Scientist: The target is the molybdopterin synthase sulfur carrier subunit from an unclassified Sutterella: MKIEVKYFALLREAVAVDSETIELEAAAATVNDVREKLCEDPSRRTAFETVKRIRAAVNGEMAPMTAEVKDGDVVAFFPPVTGG

The starting design is an 82-residue minibinder: DKKERLKELFEIFLYILENHKLSEEEFYKIFSKLFGGFFSERQVKFLFDYFLETYEEGNIEKNRKDILEIFLFMYEQYEKRQ

Structure prediction before any mutation:
Amino acid sequence: MKIEVKYFALLREAVAVDSETIELEAAAATVNDVREKLCEDPSRRTAFETVKRIRAAVNGEMAPMTAEVKDGDVVAFFPPVTGG
Amino acid sequence: DKKERLKELFEIFLYILENHKLSEEEFYKIFSKLFGGFFSERQVKFLFDYFLETYEEGNIEKNRKDILEIFLFMYEQYEKRQ
Repeated sequence: MKIEVKYFALLREAVAVDSETIELEAAAATVNDVREKLCEDPSRRTAFETVKRIRAAVNGEMAPMTAEVKDGDVVAFFPPVTGG
Repeated sequence: DKKERLKELFEIFLYILENHKLSEEEFYKIFSKLFGGFFSERQVKFLFDYFLETYEEGNIEKNRKDILEIFLFMYEQYEKRQ
């Protein structure tokens, strides 16, 4: 499946891109699976580990990390604007 | 254009927040009136809490562009599902 990923605020700055597309081979996936796929890249892993309390949305609706994602979904990650 | 209207309302709320002393409940009522036509109730609550957290930590001017981008993104996604 293909997932569009959007980064906002401090997380966008840490990753240095606004968006990217990833592919997951699984027929079923969660927001957490998307995050773990992104974190295969060391720079993304560092960004997700450094920026705390990251929240997620699927197609513009706030979603927990356990929420299901489908092919073509847009997964957005919203850090707090401040690092805490 | 609805995006331009959203940007306008964002600036209006910023002005209210910076120039009035109101309770959090009173600010939420105003926020809901301004943005309730653009977002679901759950989105409104999330965006208000997110906005207020940023403002309370004193970073609103530094991060106002980032917050507006989130508002615009969530509106676009909400509108697509209509």

What does the site look like?

Colleague: Binder helices 3 and 4 cover target strands and loops. The binder's Phe46, Ile70, Phe73 and Met74 gather around target Phe78, while its Tyr50, Thr54 and Asn63 meet target Val81. Binder acids pair with target Arg12 and Arg55. All structures and binding effects here are computed predictions, not measurements.

Scientist: What does Tyr50Glu + Ile70Arg do to the binder?

Colleague: Predicted binding is about the same, so the start remains the working design. In helix 3, Glu50 gives up tyrosine's packing and its hydrogen bond to the backbone of target Pro79. In helix 4, Arg70 loses target Phe8 but keeps Phe78, reaches Val81 and bonds to that same backbone, which may compensate.

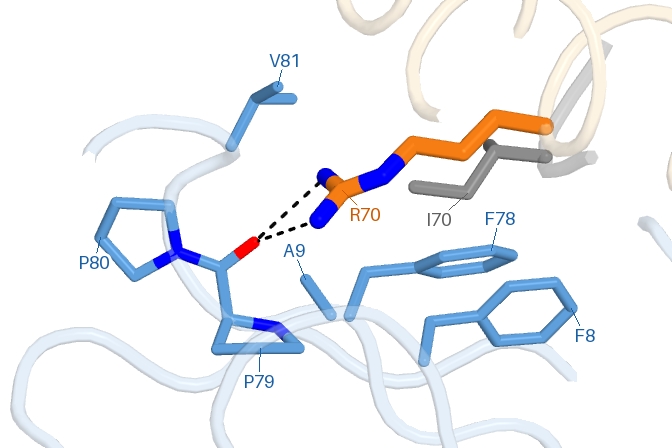
Ile70Arg is shown near target Phe78, Pro79 and Val81, with the old side chain gray, the new one orange and target residues blue. Only one of the repeated predictions is pictured each time, with dashes for its possible hydrogen bonds; the text follows the consensus of the predictions, so the two can differ.

Scientist: And Leu6Ile + Asn59Thr?

Colleague: That pair is computed to be favorable and is carried forward. Position 6, in helix 1, has no lasting target contact either way. In helix 4, Asn59 only grazes target Thr82, whereas Thr59 rests against Gly83. That may help, although the substitutions are not separated, and binder Glu53 loses its salt bridge to target Arg55.

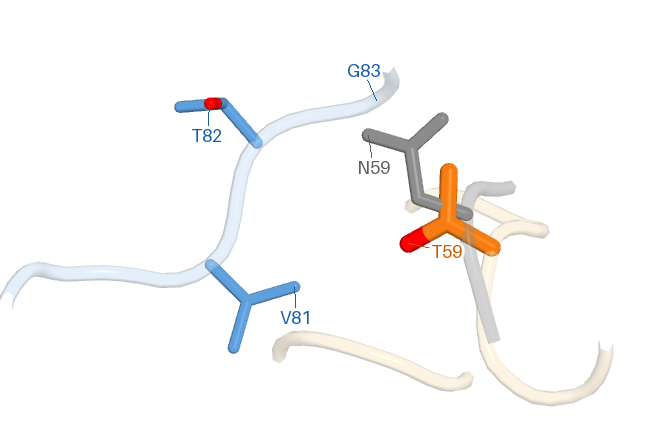
Asn59Thr appears beside target Val81, Thr82 and Gly83.

Scientist: How about Glu53Leu + Thr54Ser + Glu57Asp + Asn63Asp?

Colleague: Predicted binding is weaker, and the working design stands. Ser54 still meets target Val81 and Asp57 settles against Thr82, but Leu53 hardly reaches the target, and Asp63 loses asparagine's packing against Val81. A charge may be a poor neighbor for that nonpolar side chain.

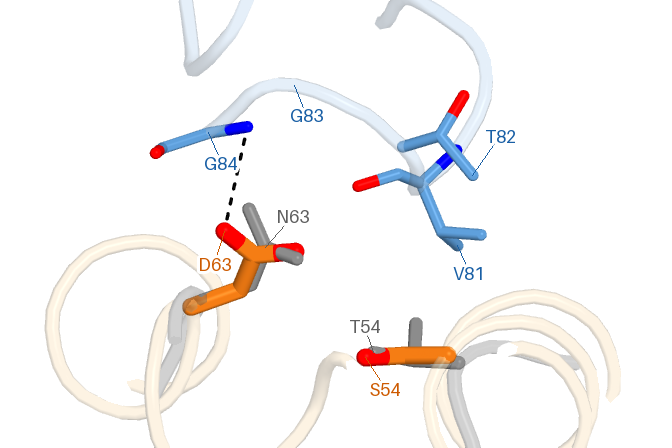
Asn63Asp and Thr54Ser are drawn with target Val81 through Gly84.

Scientist: What comes of Ser40Glu + Phe46Tyr + Glu53Asp + Lys62Glu?

Colleague: It is predicted to diminish binding greatly and is dropped. The binder's loop residue Ser40 hydrogen-bonds to target Glu61, whereas Glu40 puts a like charge there, probably repelling it. Tyr46 keeps target Met62 but loses Phe78. Asp53 gains salt bridges to target Arg53 and Arg55, evidently not enough, and Glu62 makes no stable contact.

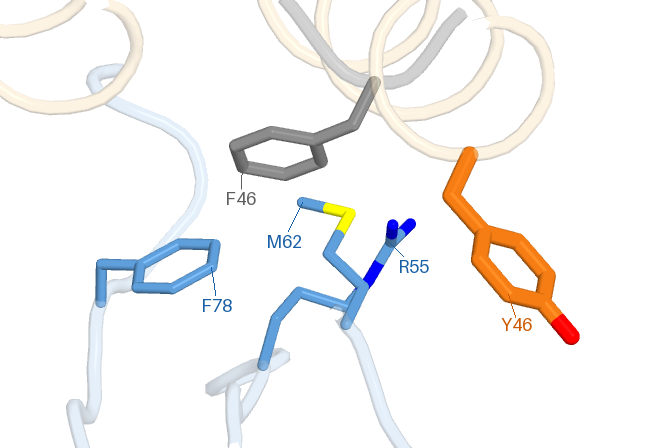
Phe46Tyr is shown with target Arg55, Met62 and Phe78.

Scientist: And Ser40Phe + Phe46Asp + Tyr50His + Phe73Tyr?

Colleague: Predicted binding is far weaker, and the design is set aside. Its placement is too uncertain to describe new contacts. Asp46 puts a charge where phenylalanine covers target Met62 and Phe78, and Tyr73 adds a hydroxyl near target Phe8, Val74 and Ala76. Either could hurt, as could disturbing the hydrogen bonds from binder Ser40 and Tyr50.

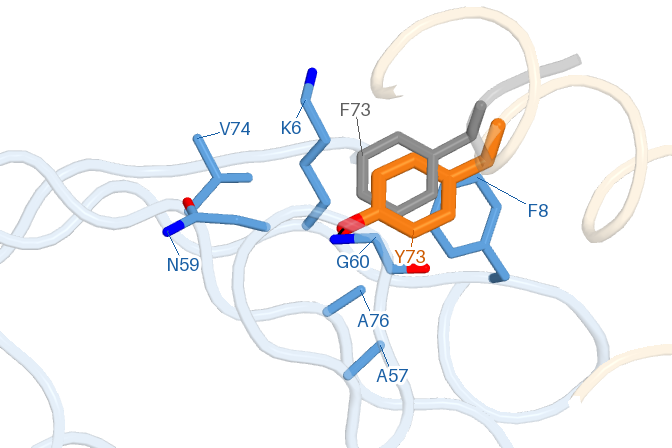
Phe73Tyr appears with target Lys6, Phe8, Val74 and Ala76.

Scientist: What about Phe46Gln + Thr54Ala + Glu69Asp + Gln77Glu?

Colleague: This is predicted to boost binding and becomes the working design. Gln46 stays against target Met62 and adds a hydrogen bond to its backbone, while binder Tyr50 spreads onto target Met62 and Phe78, perhaps replacing the lost ring. Ala54 keeps target Val81, Asp69 keeps the Arg12 salt bridge, and Glu77 adds target Val74. The gains seem to outweigh losses such as binder Ser40's bond to target Glu61.

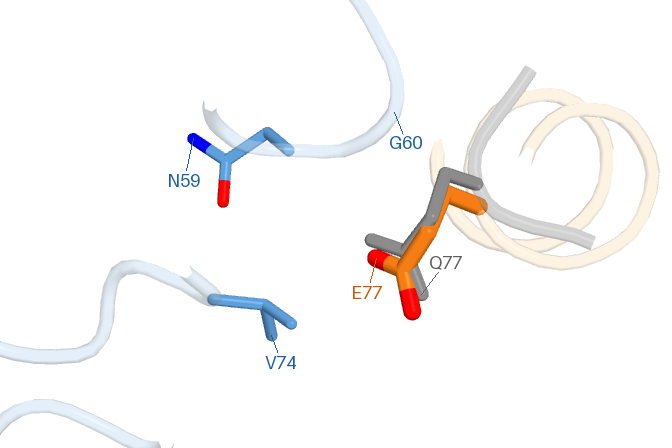
Gln77Glu is drawn beside target Asn59, Gly60 and Val74.

Scientist: How does Tyr15Lys + Lys45Arg + Met74Phe fare?

Colleague: Predicted binding is stronger, and all three are kept. Positions 15 and 45 have no persistent target contact. In helix 4, Met74 touches target Gly60 and Met62, and Phe74 extends that to Ala57 and Glu61. A flat ring plausibly suits the exposed backbone around a glycine, though its effect is not isolated.

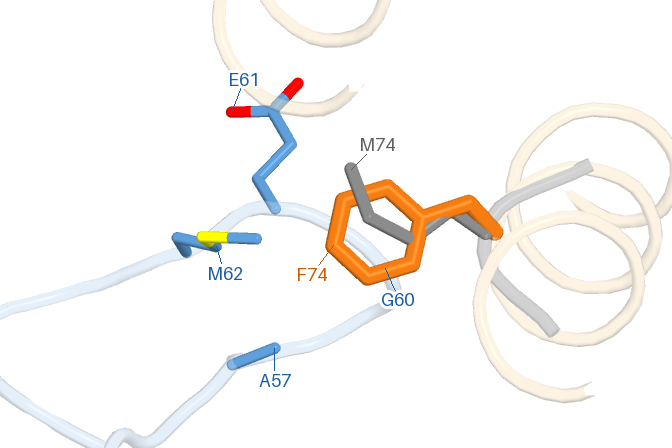
Met74Phe is shown with target Ala57, Gly60, Glu61 and Met62.

Scientist: And Gln43Asn + Ala54Val + Ile70Lys + Arg81Gly?

Colleague: The set is computed to be highly unfavorable and is discarded, with no reliable binding geometry. The shorter Asn43 may miss glutamine's bond to the backbone of target Gly60. Gly81 removes the side chain bonded to target Asn59, and Lys70 brings charge to target Phe8 and Phe78. Since arginine is tolerated at 70 alongside Glu50, charge alone is a doubtful explanation.

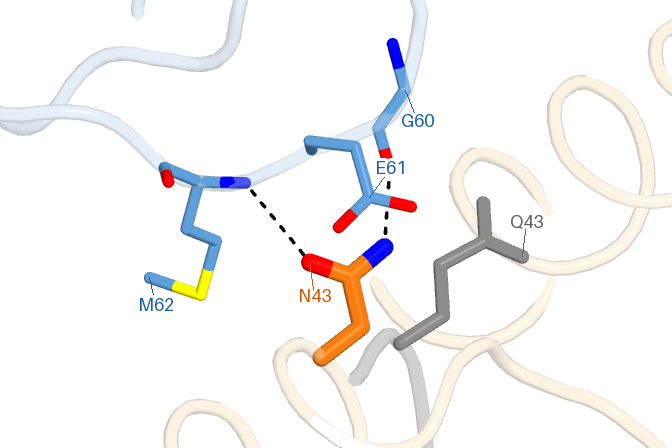
Gln43Asn appears near target Gly60, Glu61 and Met62.

Scientist: What happens with Gln43Trp + Ala54Leu + Thr59Ile + Asn63Tyr?

Colleague: Predicted binding is much weaker, so none is kept. In the working design, Gln43 bonds to the backbone of target Gly60, and binder Thr59 and Asn63 to that of Val81. Those bonds vanish: Trp43 merely leans on Gly60, Ile59 skims target Pro80, and Tyr63 meets target Leu10. Leu54 retains Val81. Added bulk seems a poor trade for backbone hydrogen bonds.

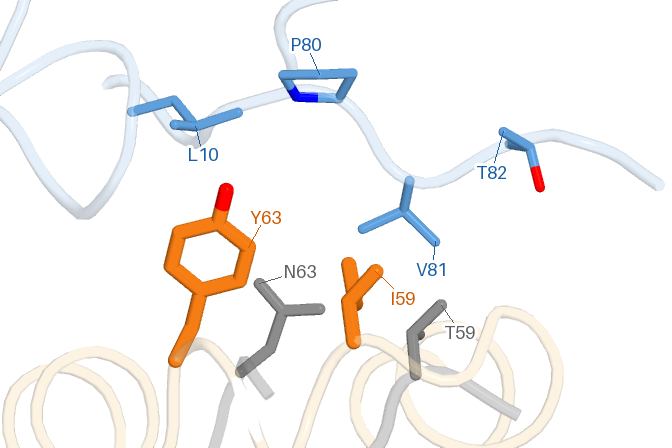
Thr59Ile and Asn63Tyr are drawn with target Leu10, Pro80 and Val81.

Scientist: And Phe74Asn + Glu77Tyr?

Colleague: The pair is predicted to diminish binding sharply and is dropped. Tyr77 touches the same residues as glutamate, but Asn74 keeps only target Gly60, losing Ala57, Glu61 and Met62. That lost coverage is a likely cause, and binder Arg81 also loses its hydrogen bond to target Asn59.

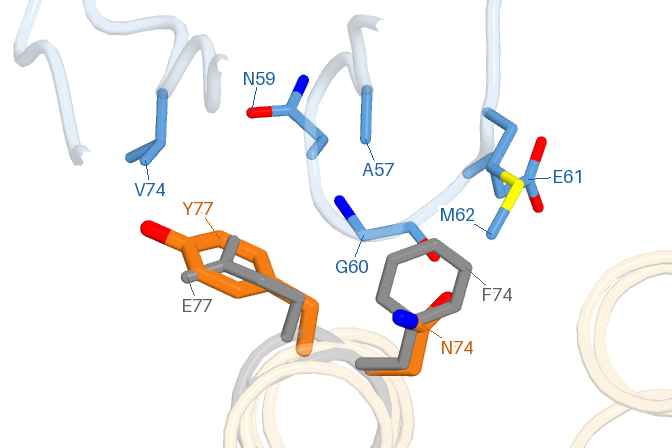
Glu77Tyr and Phe74Asn appear with target Asn59 through Met62 and Val74.

Scientist: What about Ala54Trp + Phe74Asn?

Colleague: Again predicted binding is far weaker, and the working design stays. Trp54 meets target Val81 as alanine does, while Asn74 again reaches only Gly60. The shared substitution points toward the missing ring, although both designs carry a second change.

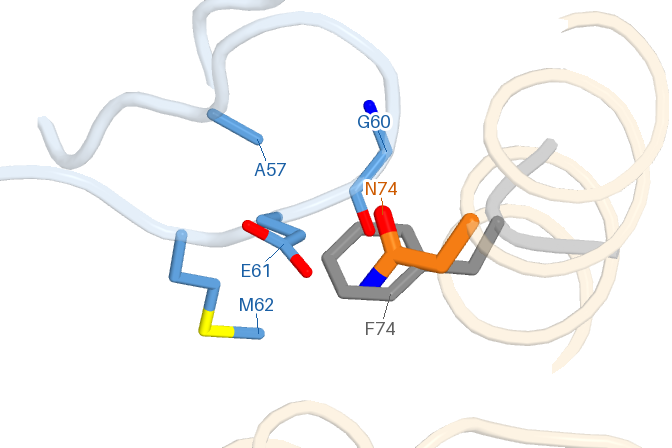
Phe74Asn is shown beside target Ala57, Gly60, Glu61 and Met62.

Scientist: How does Arg42Tyr + Gln46Met + Glu53Lys + Phe74Tyr do?

Colleague: It is computed to be very unfavorable and is not adopted. With no dependable placement, only the old contacts offer clues. Tyr42 cannot keep arginine's salt bridge to target Glu61, nor Met46 glutamine's bond to the Met62 backbone. Lys53 reverses a charge paired with target Arg53 and Arg55, and Tyr74 adds a polar group to a packed ring.

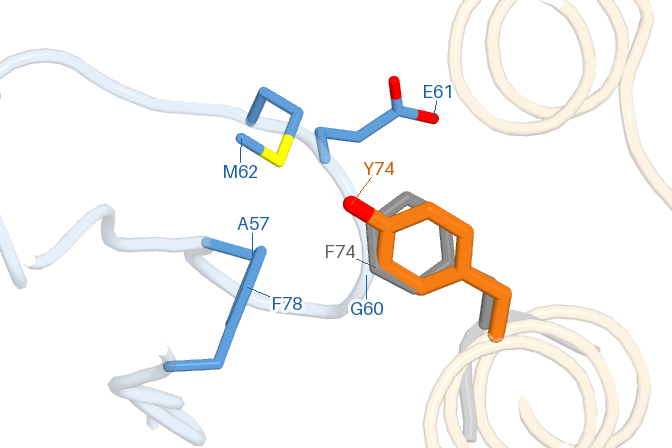
Phe74Tyr is drawn with target Ala57, Gly60, Met62 and Phe78.

Scientist: And Phe51Ala + Ile67Val?

Colleague: These are predicted to boost binding and join the working design. Position 51, in helix 3, makes no sustained target contact, and position 67, in helix 4, lies against target Val81 before and after. Both side chains shrink, but the contacts do not explain the gain.

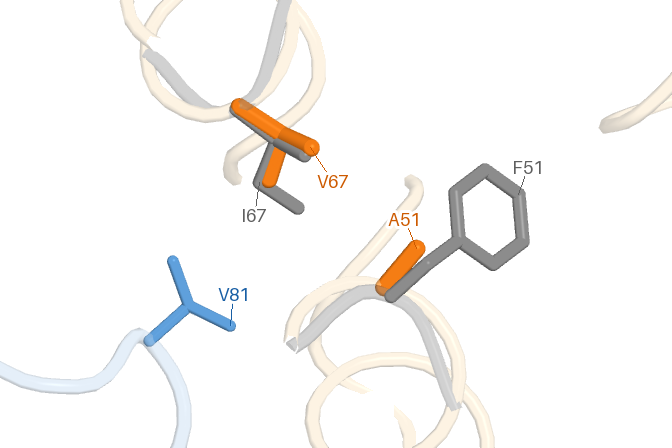
Ile67Val and Phe51Ala appear with target Val81.

Scientist: What follows from Asp66Lys + Phe73Val + Phe74Arg + Glu76Lys?

Colleague: Predicted binding is far weaker, the binder's position is uncertain, and the design is discarded. Lys66 would face target Arg12 with a like charge in place of a salt bridge. Val73 removes the ring over target Phe8, Val74 and Ala76, and Arg74 swaps its neighbor for a flexible cation. Any of these could matter more than position 76, which has no stable contact to lose.

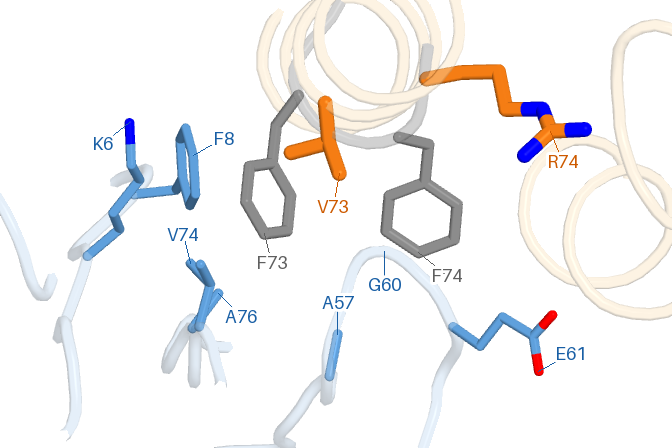
Phe73Val and Phe74Arg are laid onto the earlier design's pose near target Phe8, Ala57, Gly60 and Val74.

Scientist: How about Glu53Met + Glu76Ser?

Colleague: That is computed to be unfavorable and is left out. Met53 touches target Thr82 but forfeits the Arg55 salt bridge, and binder Tyr50 also loses Arg55. Position 76 remains uninvolved. The bridge may contribute, though an earlier design improves while losing it.

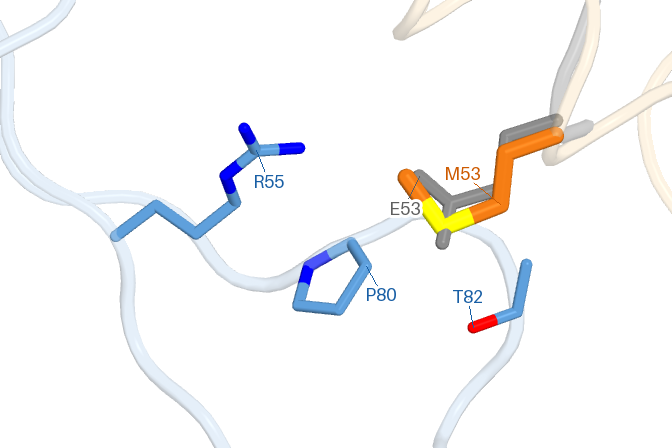
Glu53Met is shown with target Arg55, Pro80 and Thr82.

Scientist: And Phe74Tyr + Glu77Lys?

Colleague: Predicted binding is much weaker, so the working design holds. Tyr74 gains a hydrogen bond to the backbone of target Met62 but loses packing against Ala57 and Met62. Lys77 keeps its neighbors, while binder Arg81 trades its bond to target Asn59 for a salt bridge with Glu61. The hydroxyl may shift the ring, though the charge reversal could also be responsible.

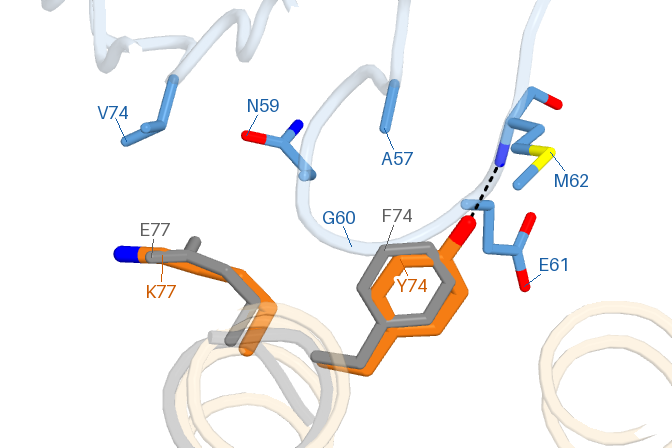
Phe74Tyr and Glu77Lys are drawn with target Ala57, Asn59 through Met62, and Val74.

Scientist: Which design is best overall?

Colleague: The one carrying Leu6Ile + Tyr15Lys + Lys45Arg + Phe46Gln + Phe51Ala + Thr54Ala + Asn59Thr + Ile67Val + Glu69Asp + Met74Phe + Gln77Glu. Its predicted binding is far stronger than the start's, with a confidently modelled interface.

Its sequence is: DKKERIKELFEIFLKILENHKLSEEEFYKIFSKLFGGFFSERQVRQLFDYALEAYEEGTIEKNRKDVLDIFLFFYEEYEKRQ

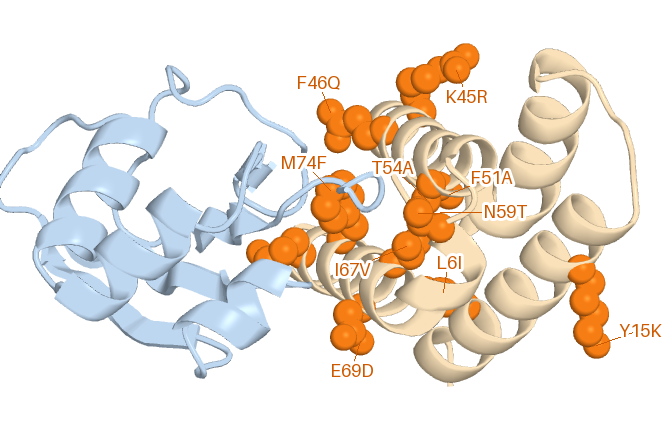
The whole final complex shows the target in pale blue and the binder in pale orange, with side chains that differ from the start as orange spheres.

Scientist: So what does this target want from a binder?

Colleague: The predictions favor a nonpolar center: binder Ile70 and Phe73 around target Phe8, Tyr50 across target Phe78 to Val81, and phenylalanine at 74 against target Ala57 and the Gly60 loop. Around it they favor polar side chains bonding to the target backbone, with binder Gln43, Gln46 and Thr59 reaching Gly60, Met62 and Val81 respectively. Complementary charges complete the site: binder Asp66 and Asp69 for target Arg12, Glu53 for target Arg55, and Arg42 for target Glu61.

They disfavor designs with polar replacements at 74, bulk in place of those hydrogen bonds, or new like charges beside target Glu61, Arg12 or Arg55. Because the substitutions always come in groups, each single-position preference remains an inference.